The binder covers a patch of strands and neighbouring loops on its target, a cupin 2 conserved barrel domain protein from Flavobacteriales. All structures here are generated by a model, and all binding effects are predicted from them rather than measured.

Target: MAEIKHLNSLHRTDKQLSVSILFEGKEGVTRSLYLKKDGLLPEHTTAIPAVLLCVTGKVTYEDEKGCQVVLEPGNFQNIEPNIKHWVKSFEDSQLLLMK

Starting binder: SKVEAIARRLRNGSPEERREARRALLAYLRYLRSRGLRSEEDRREYLEAKSLKDDLVIEAAAMGDSEEFAELEAEQ

Predicted structure:
Amino acid sequence: MAEIKHLNSLHRTDKQLSVSILFEGKEGVTRSLYLKKDGLLPEHTTAIPAVLLCVTGKVTYEDEKGCQVVLEPGNFQNIEPNIKHWVKSFEDSQLLLMK
Amino acid sequence: SKVEAIARRLRNGSPEERREARRALLAYLRYLRSRGLRSEEDRREYLEAKSLKDDLVIEAAAMGDSEEFAELEAEQ
């Protein structure tokens, strides 16, 4: 049996926000994000479509067009290209960012 | 691609090489915009370069480097 890994192993817990590559494919990259409680992924844009998936914890996704949604485990949000957005955590949260 | 070569330097380079690669990326973005993004190939290259820059923004935020974050975020 191959070694089982957990997303926690990709992150140092001493930071409010941690980002690590989970998988780099031919056409895209999936990143693991860790936010401590009350963490912030500050305002930014992405040039290409992306998906933000909540694996554990609870976060808000907000954007400049007025979208404001809560993501709980299993929830995901499509991120539109070139729209400013940000993420805030209610508790320690593990997310996947797929591009 | 040119963007992929820059990305490898960012991942694998010395601190100096990574700084040079970042500057090269920002210069390349400015160059592509200066051409007007009229051809399909220029638009593809721009999207690839911009996506790499967007990734660096997130990484700068995670590192707590507010100066780098601001510089990267300001580039279109």
């Amino acid at each position: 049996m191959a070694e089982i890994k957990h997303l926690n192993s990709l992150h140092r817990t001493d930071k409010q926000l941690s980002v690590s590559i989970l998988f780099e494919g031919k056409e895209g990259v999936t990143r693991s994000l860790y936010l401590k409680k009350d963490g912030l992924l500050p305002e930014h844009t992405t040039a290409i479509p992306a998906v933000l998936l909540c694996v554990t914890g609870k976060v808000t996704y907000e954007d400049e067009k007025g979208c404001q949604v809560v993501l709980e485990p299993g929830n995901f949000q499509n991120i539109e290209p070139n729209i400013k957005h940000w993420v805030k955590s209610f508790e320690d949260s593990q997310l996947l960012l797929m591009k | 691609s040119k963007v992929e070569a820059i990305a490898r330097r960012l991942r694998n380079g010395s601190p100096e090489e990574r700084r040079e690669a970042r500057r090269a990326l920002l210069a390349y973005l400015r160059y592509l915009r200066s051409r007007g993004l009229r051809s399909e190939e220029d638009r593809r290259e721009y999207l690839e370069a911009k996506s790499l820059k967007d990734d660096l923004v997130i990484e700068a935020a995670a590192m707590g480097d507010s100066e780098e974050f601001a510089e990267l975020e300001a580039e279109q």

Each design mutates the parent, the best binder so far. Mutated positions are always the binder's, and the residues they touch are the target's.

## Design 1

Q: D54, in helix 3, rests on T46 and hydrogen-bonds to A47's backbone; E73, in helix 4, lies against H44. Is D54S/E73K predicted to at least equal the parent?

A: No, it falls short. S54 hydrogen-bonds to K99, K73 forms a salt bridge and backbone hydrogen bond with E43, and binder L47 reaches I48. These gains may not repay the lost loop contacts.

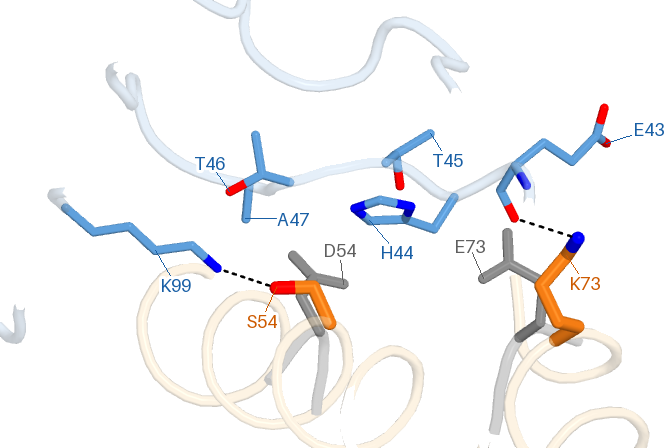
D54S/E73K near target E43, H44, T46, A47 and K99, with old side chains gray, new ones orange and target residues blue. Each close-up shows one of several predicted models, with close polar atoms joined by dashes; a bond that most other predictions lack is treated as absent in the text.

## Design 2

Q: How does D54M, replacing the aspartate against T46 and A47, compare with the parent?

A: It is predicted to underperform badly, with no reliable placement on the target. Methionine cannot reproduce aspartate's hydrogen bond to the backbone, a likely cause.

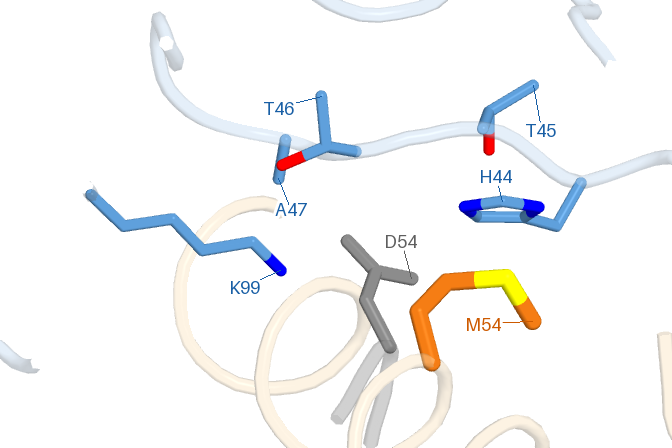
D54M near target T46, A47 and K99.

## Design 3

Q: A61, in helix 3, touches P42. Is A61E predicted to bind better, worse or the same?

A: Much worse, and the model finds no convincing complex. A larger, charged side chain probably fits poorly against the nonpolar proline ring.

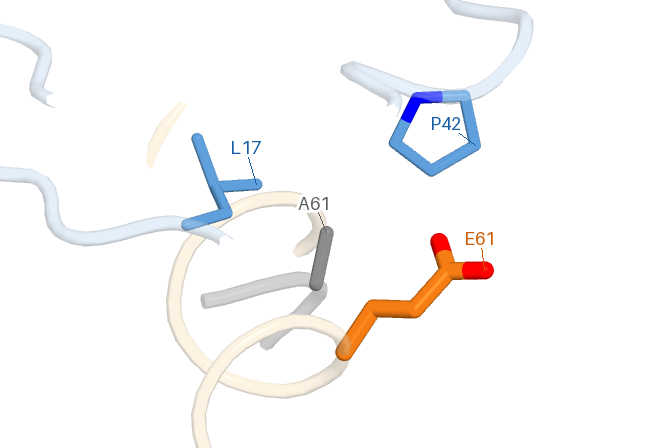
A61E near target L17 and P42.

## Design 4

Q: R11, in helix 1, forms a salt bridge with E24; helix 3's S51 touches I48, and D54 holds T46 and A47. How would binding shift with R11K/S51A/D54S?

A: It is predicted to weaken, and the docking becomes uncertain. Losing D54 again is a suspect, though the mutations cannot be separated.

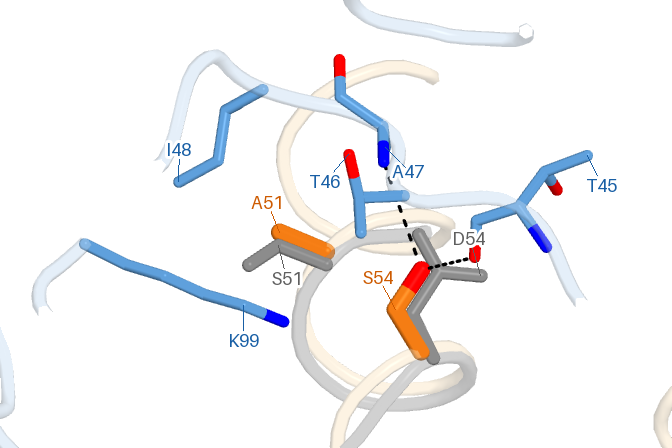
S51A and D54S near target T46, A47 and I48.

## Design 5

Q: In helix 3, D54 meets T46 and A47, E59 has no lasting partner, and A62 touches L17 and V19. Does D54P/E59T/A62G measure up to the parent?

A: No, it is predicted to fall far short and has no dependable binding mode. Proline and glycine both tend to destabilize helices, which may compound the loss of D54.

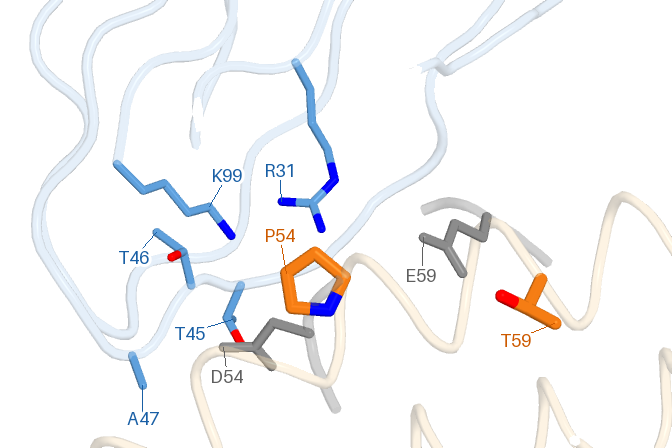
D54P and E59T, laid onto the parent's pose, near target R31, T46 and A47.

## Design 6

Q: S51 touches I48, D54 holds T46 and A47, and helix 3's I58 nestles against V19, L41 and H44. What does S51N/D54H/I58E do?

A: It is predicted to underperform the parent greatly, without a trustworthy placement. Putting charge into a largely hydrophobic patch could be costly, as could removing D54.

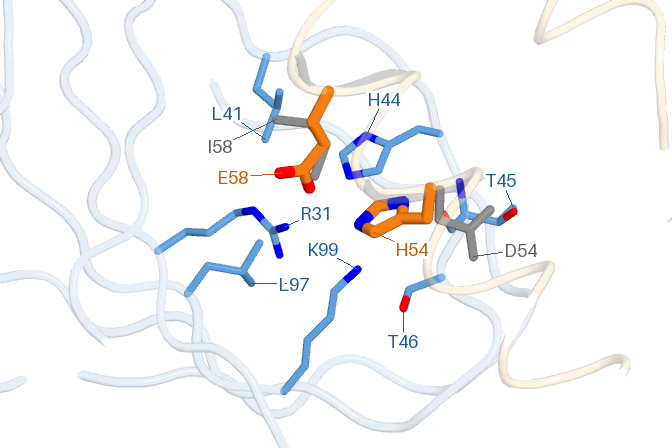
D54H and I58E, laid onto the parent's pose, near target L41, H44 and T46.

## Design 7

Q: I58 contacts V19, L41 and H44, while A62 contacts L17 and V19. Is I58L/A62N predicted to be better, worse or the same?

A: Better, and it becomes the parent. L58 lies against R31. N62 hydrogen-bonds to K15 and V19's backbone while still touching V19. Binder V57 gains H44, although binder D55 loses its K99 salt bridge and R31 packing, and A61 leaves P42. Asparagine's amide plausibly suits the exposed strand backbone, but neither mutation is tested alone.

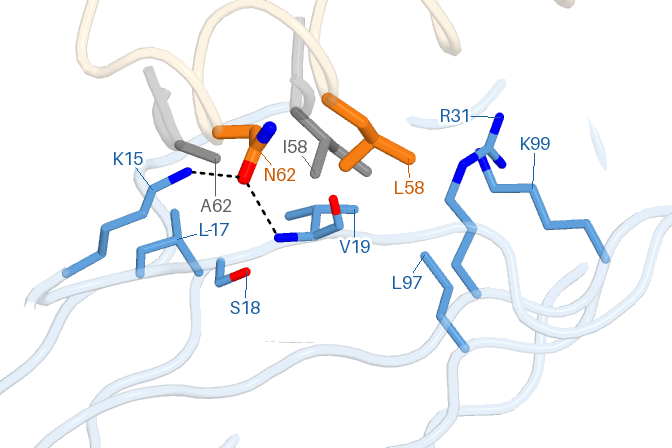
I58L/A62N near target K15, V19 and R31.

## Design 8

Q: In this parent, E73 touches H44 and hydrogen-bonds to T45's backbone. How would binding shift with E73K?

A: It is predicted to weaken sharply, leaving the binder's position unresolved. Lysine cannot accept a hydrogen bond as glutamate does, so the loop may lose an anchor.

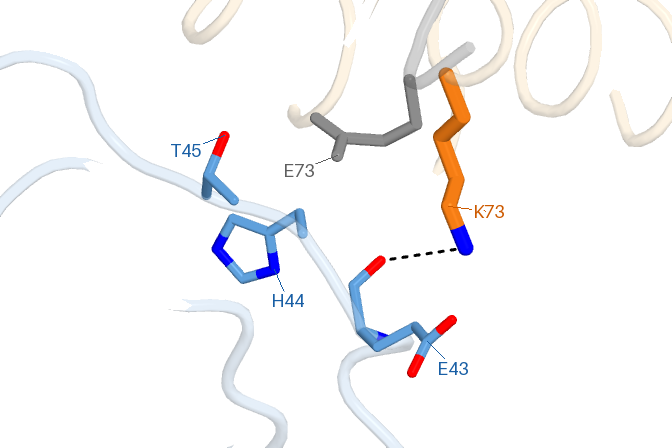
E73K near target E43, H44 and T45.

## Design 9

Q: L58 touches R31, N62 bonds to K15 and V19, and E73 holds H44 and T45. Does L58I/N62A/E73R keep pace with the parent?

A: No, it is predicted to fall short. The reversions restore most of the original helix 3 contacts but give up N62's hydrogen bonds. R73 forms a salt bridge with E43 yet sits near target K84, whose like charge may repel it.

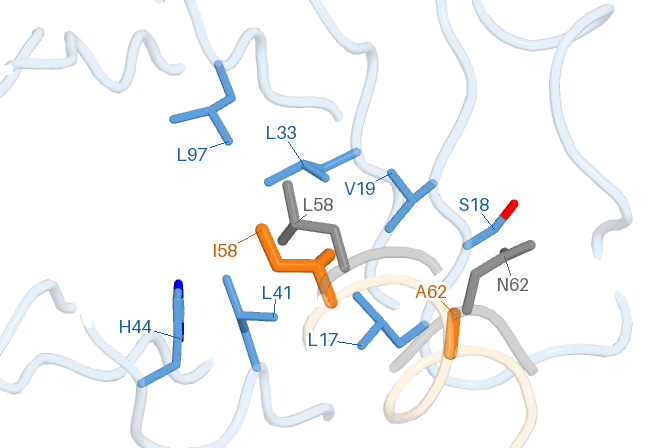
L58I and N62A near target L17, V19 and H44.

## Design 10

Q: D54 meets T46 and A47, L58 meets R31, and E73 meets H44 and T45. How does D54E/L58R/E73N fare?

A: It is predicted to underperform severely, and no credible complex emerges. R58 might repel R31, and E54, though still acidic, may be too long for the backbone hydrogen bond.

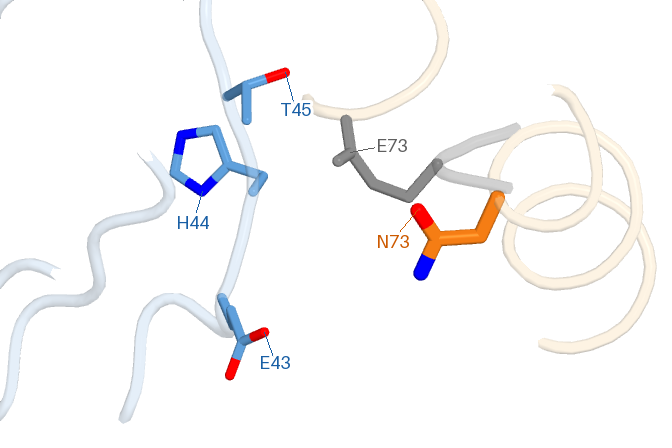
E73N, laid onto the parent's pose, near target E43, H44 and T45.

## Design 11

Q: E73 lies on H44 and bonds to T45. Is E73H predicted to be better, worse or the same?

A: Much worse. H73 only grazes E43 and H44, and binder A61 regaining P42 does not compensate. The lost hold on the loop is the likely cost.

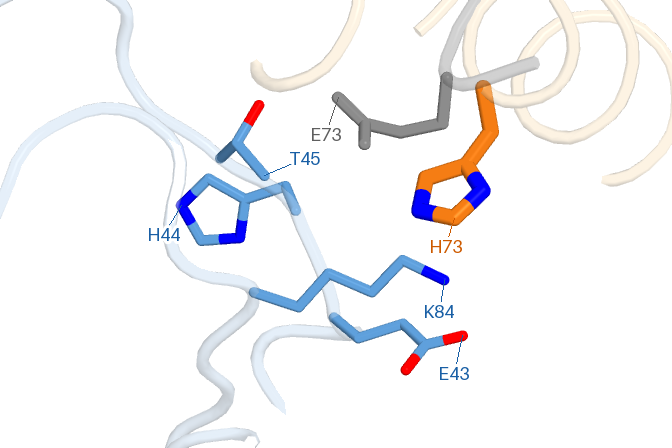
E73H near target E43, H44, T45 and K84.

## Design 12

Q: S51 now just brushes A47 and I48. How would binding shift with S51N?

A: It is predicted to strengthen, so N51 is carried forward. N51 settles against I48, while binder K50 slips off A47. The larger side chain probably fills space that serine leaves open.

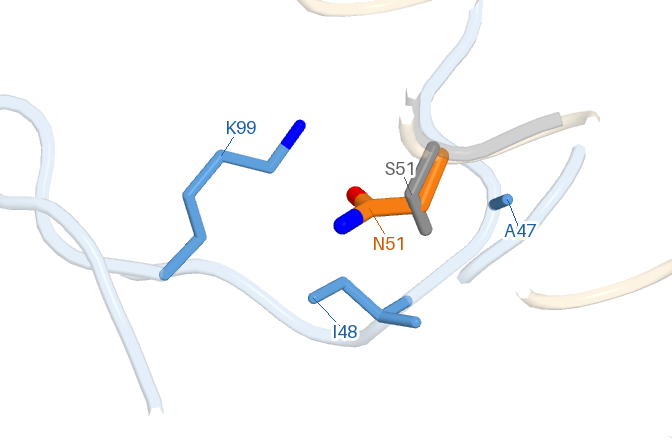
S51N near target A47, I48 and K99.

## Design 13

Q: With N51 in place, E73 rests on H44. Does E73K match or beat this parent?

A: No, it is predicted to fall well short. K73 hydrogen-bonds to E43's backbone and binder K50 returns to A47, but the H44 contact disappears, which may matter more.

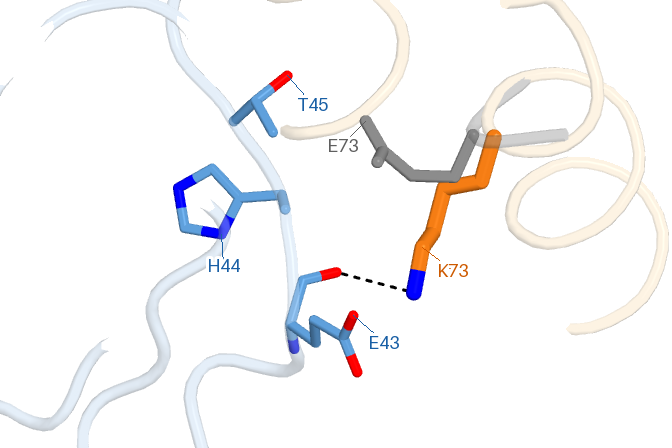
E73K near target E43, H44 and T45.

## Design 14

Q: K2, in helix 1, and Q76, at the C-terminus, have no stable contacts; E73 touches H44. What does K2R/E73K/Q76E do?

A: It is predicted to underperform the parent. K73 again trades H44 for E43's backbone, while R2 and E76 stay unengaged. Binder K50 gains A47 and L58 gains H44, but the contacts do not explain why the loss is milder than with E73K alone.

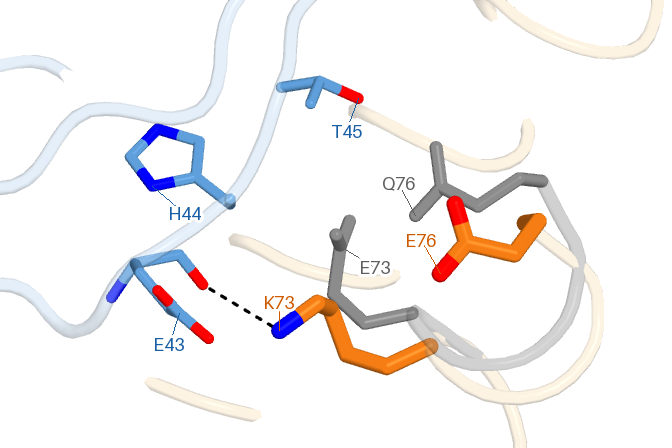
E73K and Q76E near target E43, H44 and T45.

## Design 15

Q: K50, in helix 3, skims A47 and N82. Is K50M predicted to be better, worse or the same?

A: About the same, so the parent stays. M50 only brushes A47, suggesting that neither side chain contributes much here.

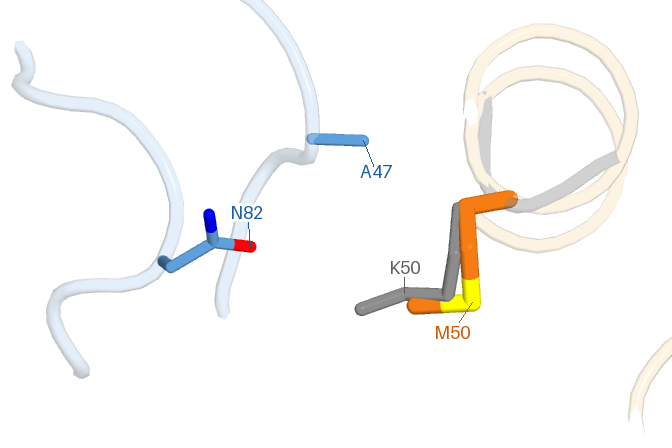
K50M near target A47 and N82.

## Design 16

Q: K50 lightly contacts A47 and N82, and E73 rests on H44. How would binding shift with K50R/E73Y?

A: It is predicted to weaken greatly. Yet R50 touches A47 and hydrogen-bonds to T45 and N82, while Y73 touches E43 and H44 and hydrogen-bonds to E43. These added contacts do not explain the result.

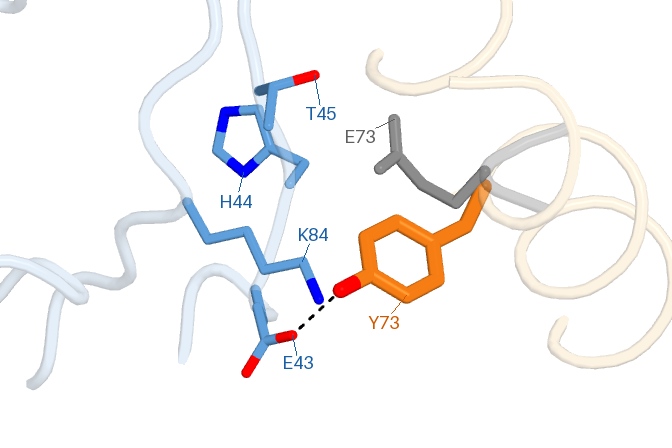
E73Y near target E43, H44, T45 and K84.

## Design 17

Q: K50 skims A47 and N82, E73 touches H44, and Q76 has no steady partner. Does K50M/E73K/Q76E hold its own against the parent?

A: Yes, it is predicted to surpass it, and all three mutations are kept. M50 still only brushes A47. K73 lies against E43 and H44, with a salt bridge and backbone hydrogen bond to E43. E76 lies against H44 and T45, hydrogen-bonding to T45's side chain and backbone.

E76 may take over the acidic role of E73, leaving lysine to pair with E43. But design 14 carries that same pair, with R2 and K50, and loses. The gain seems to belong to the combination, and the contacts do not reveal how M50 might help.

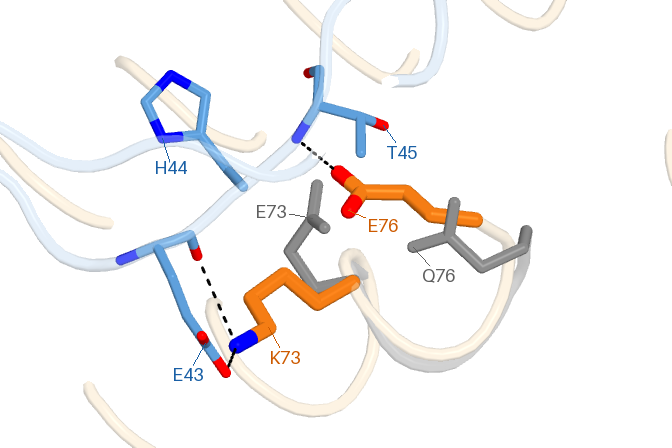
E73K and Q76E near target E43, H44 and T45.

## Design 18

Q: L58 touches R31, K73 holds E43 and H44, and E76 holds H44 and T45. How does L58I/K73R/E76Q compare with the parent?

A: It is predicted to underperform by a wide margin. I58 moves to V19 and H44, and R73 keeps the bonds to E43 but no longer nestles against E43 and H44. Q76 retains glutamate's contacts, while binder A61 gains P42 and N62 gains S18. Looser packing at 73 or lost charge at 76 could contribute, but the contacts hardly account for so large a drop.

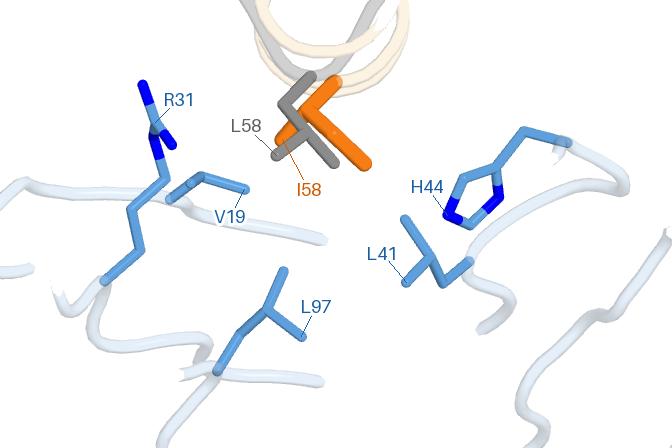
L58I near target V19, R31, L41 and H44.

## What the target wants

The best binder overall is design 17, carrying K50M/S51N/I58L/A62N/E73K/Q76E. It is predicted to bind far better than the start, with a confidently modelled interface.

Final binder: SKVEAIARRLRNGSPEERREARRALLAYLRYLRSRGLRSEEDRREYLEAMNLKDDLVLEAANMGDSEEFAELKAEE

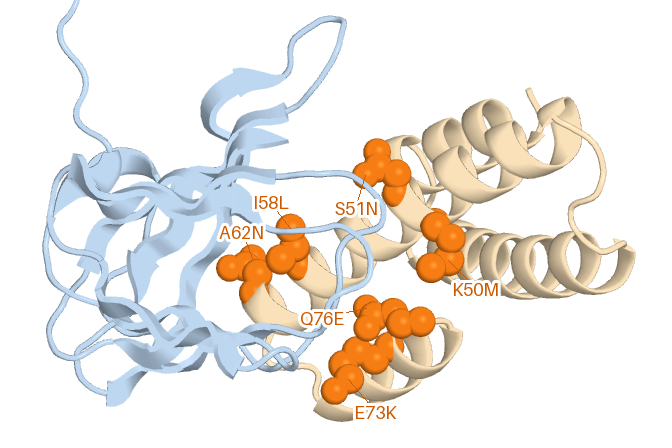
The final complex, with the target pale blue, the binder pale orange and side chains that differ from the start as orange spheres.

The predictions favor a helix 3 that spans the target's strands and its P42 to I48 loop. Binder D54 supplies a short, acidic hydrogen-bond acceptor for A47's backbone, and every design replacing it loses ground. N51 offers a polar side chain large enough to reach I48 and, in the final complex, hydrogen-bond to K99. Hydrophobic L58 against R31 and polar N62 against K15 and V19 are favored as a pair. Binder D55 adds a salt bridge to R31, while nonpolar L47, V57 and F69 cover A47 and I48, H44, and P42 respectively.

At the C-terminal end, the predictions favor an acid near target H44 and T45: either E73, or E76 alongside K73 and M50. They disfavor replacing E73 on its own with lysine or histidine, and putting glutamate at 61. Charge at 58 and helix-breaking residues in helix 3 also look risky, though they appear only alongside other mutations.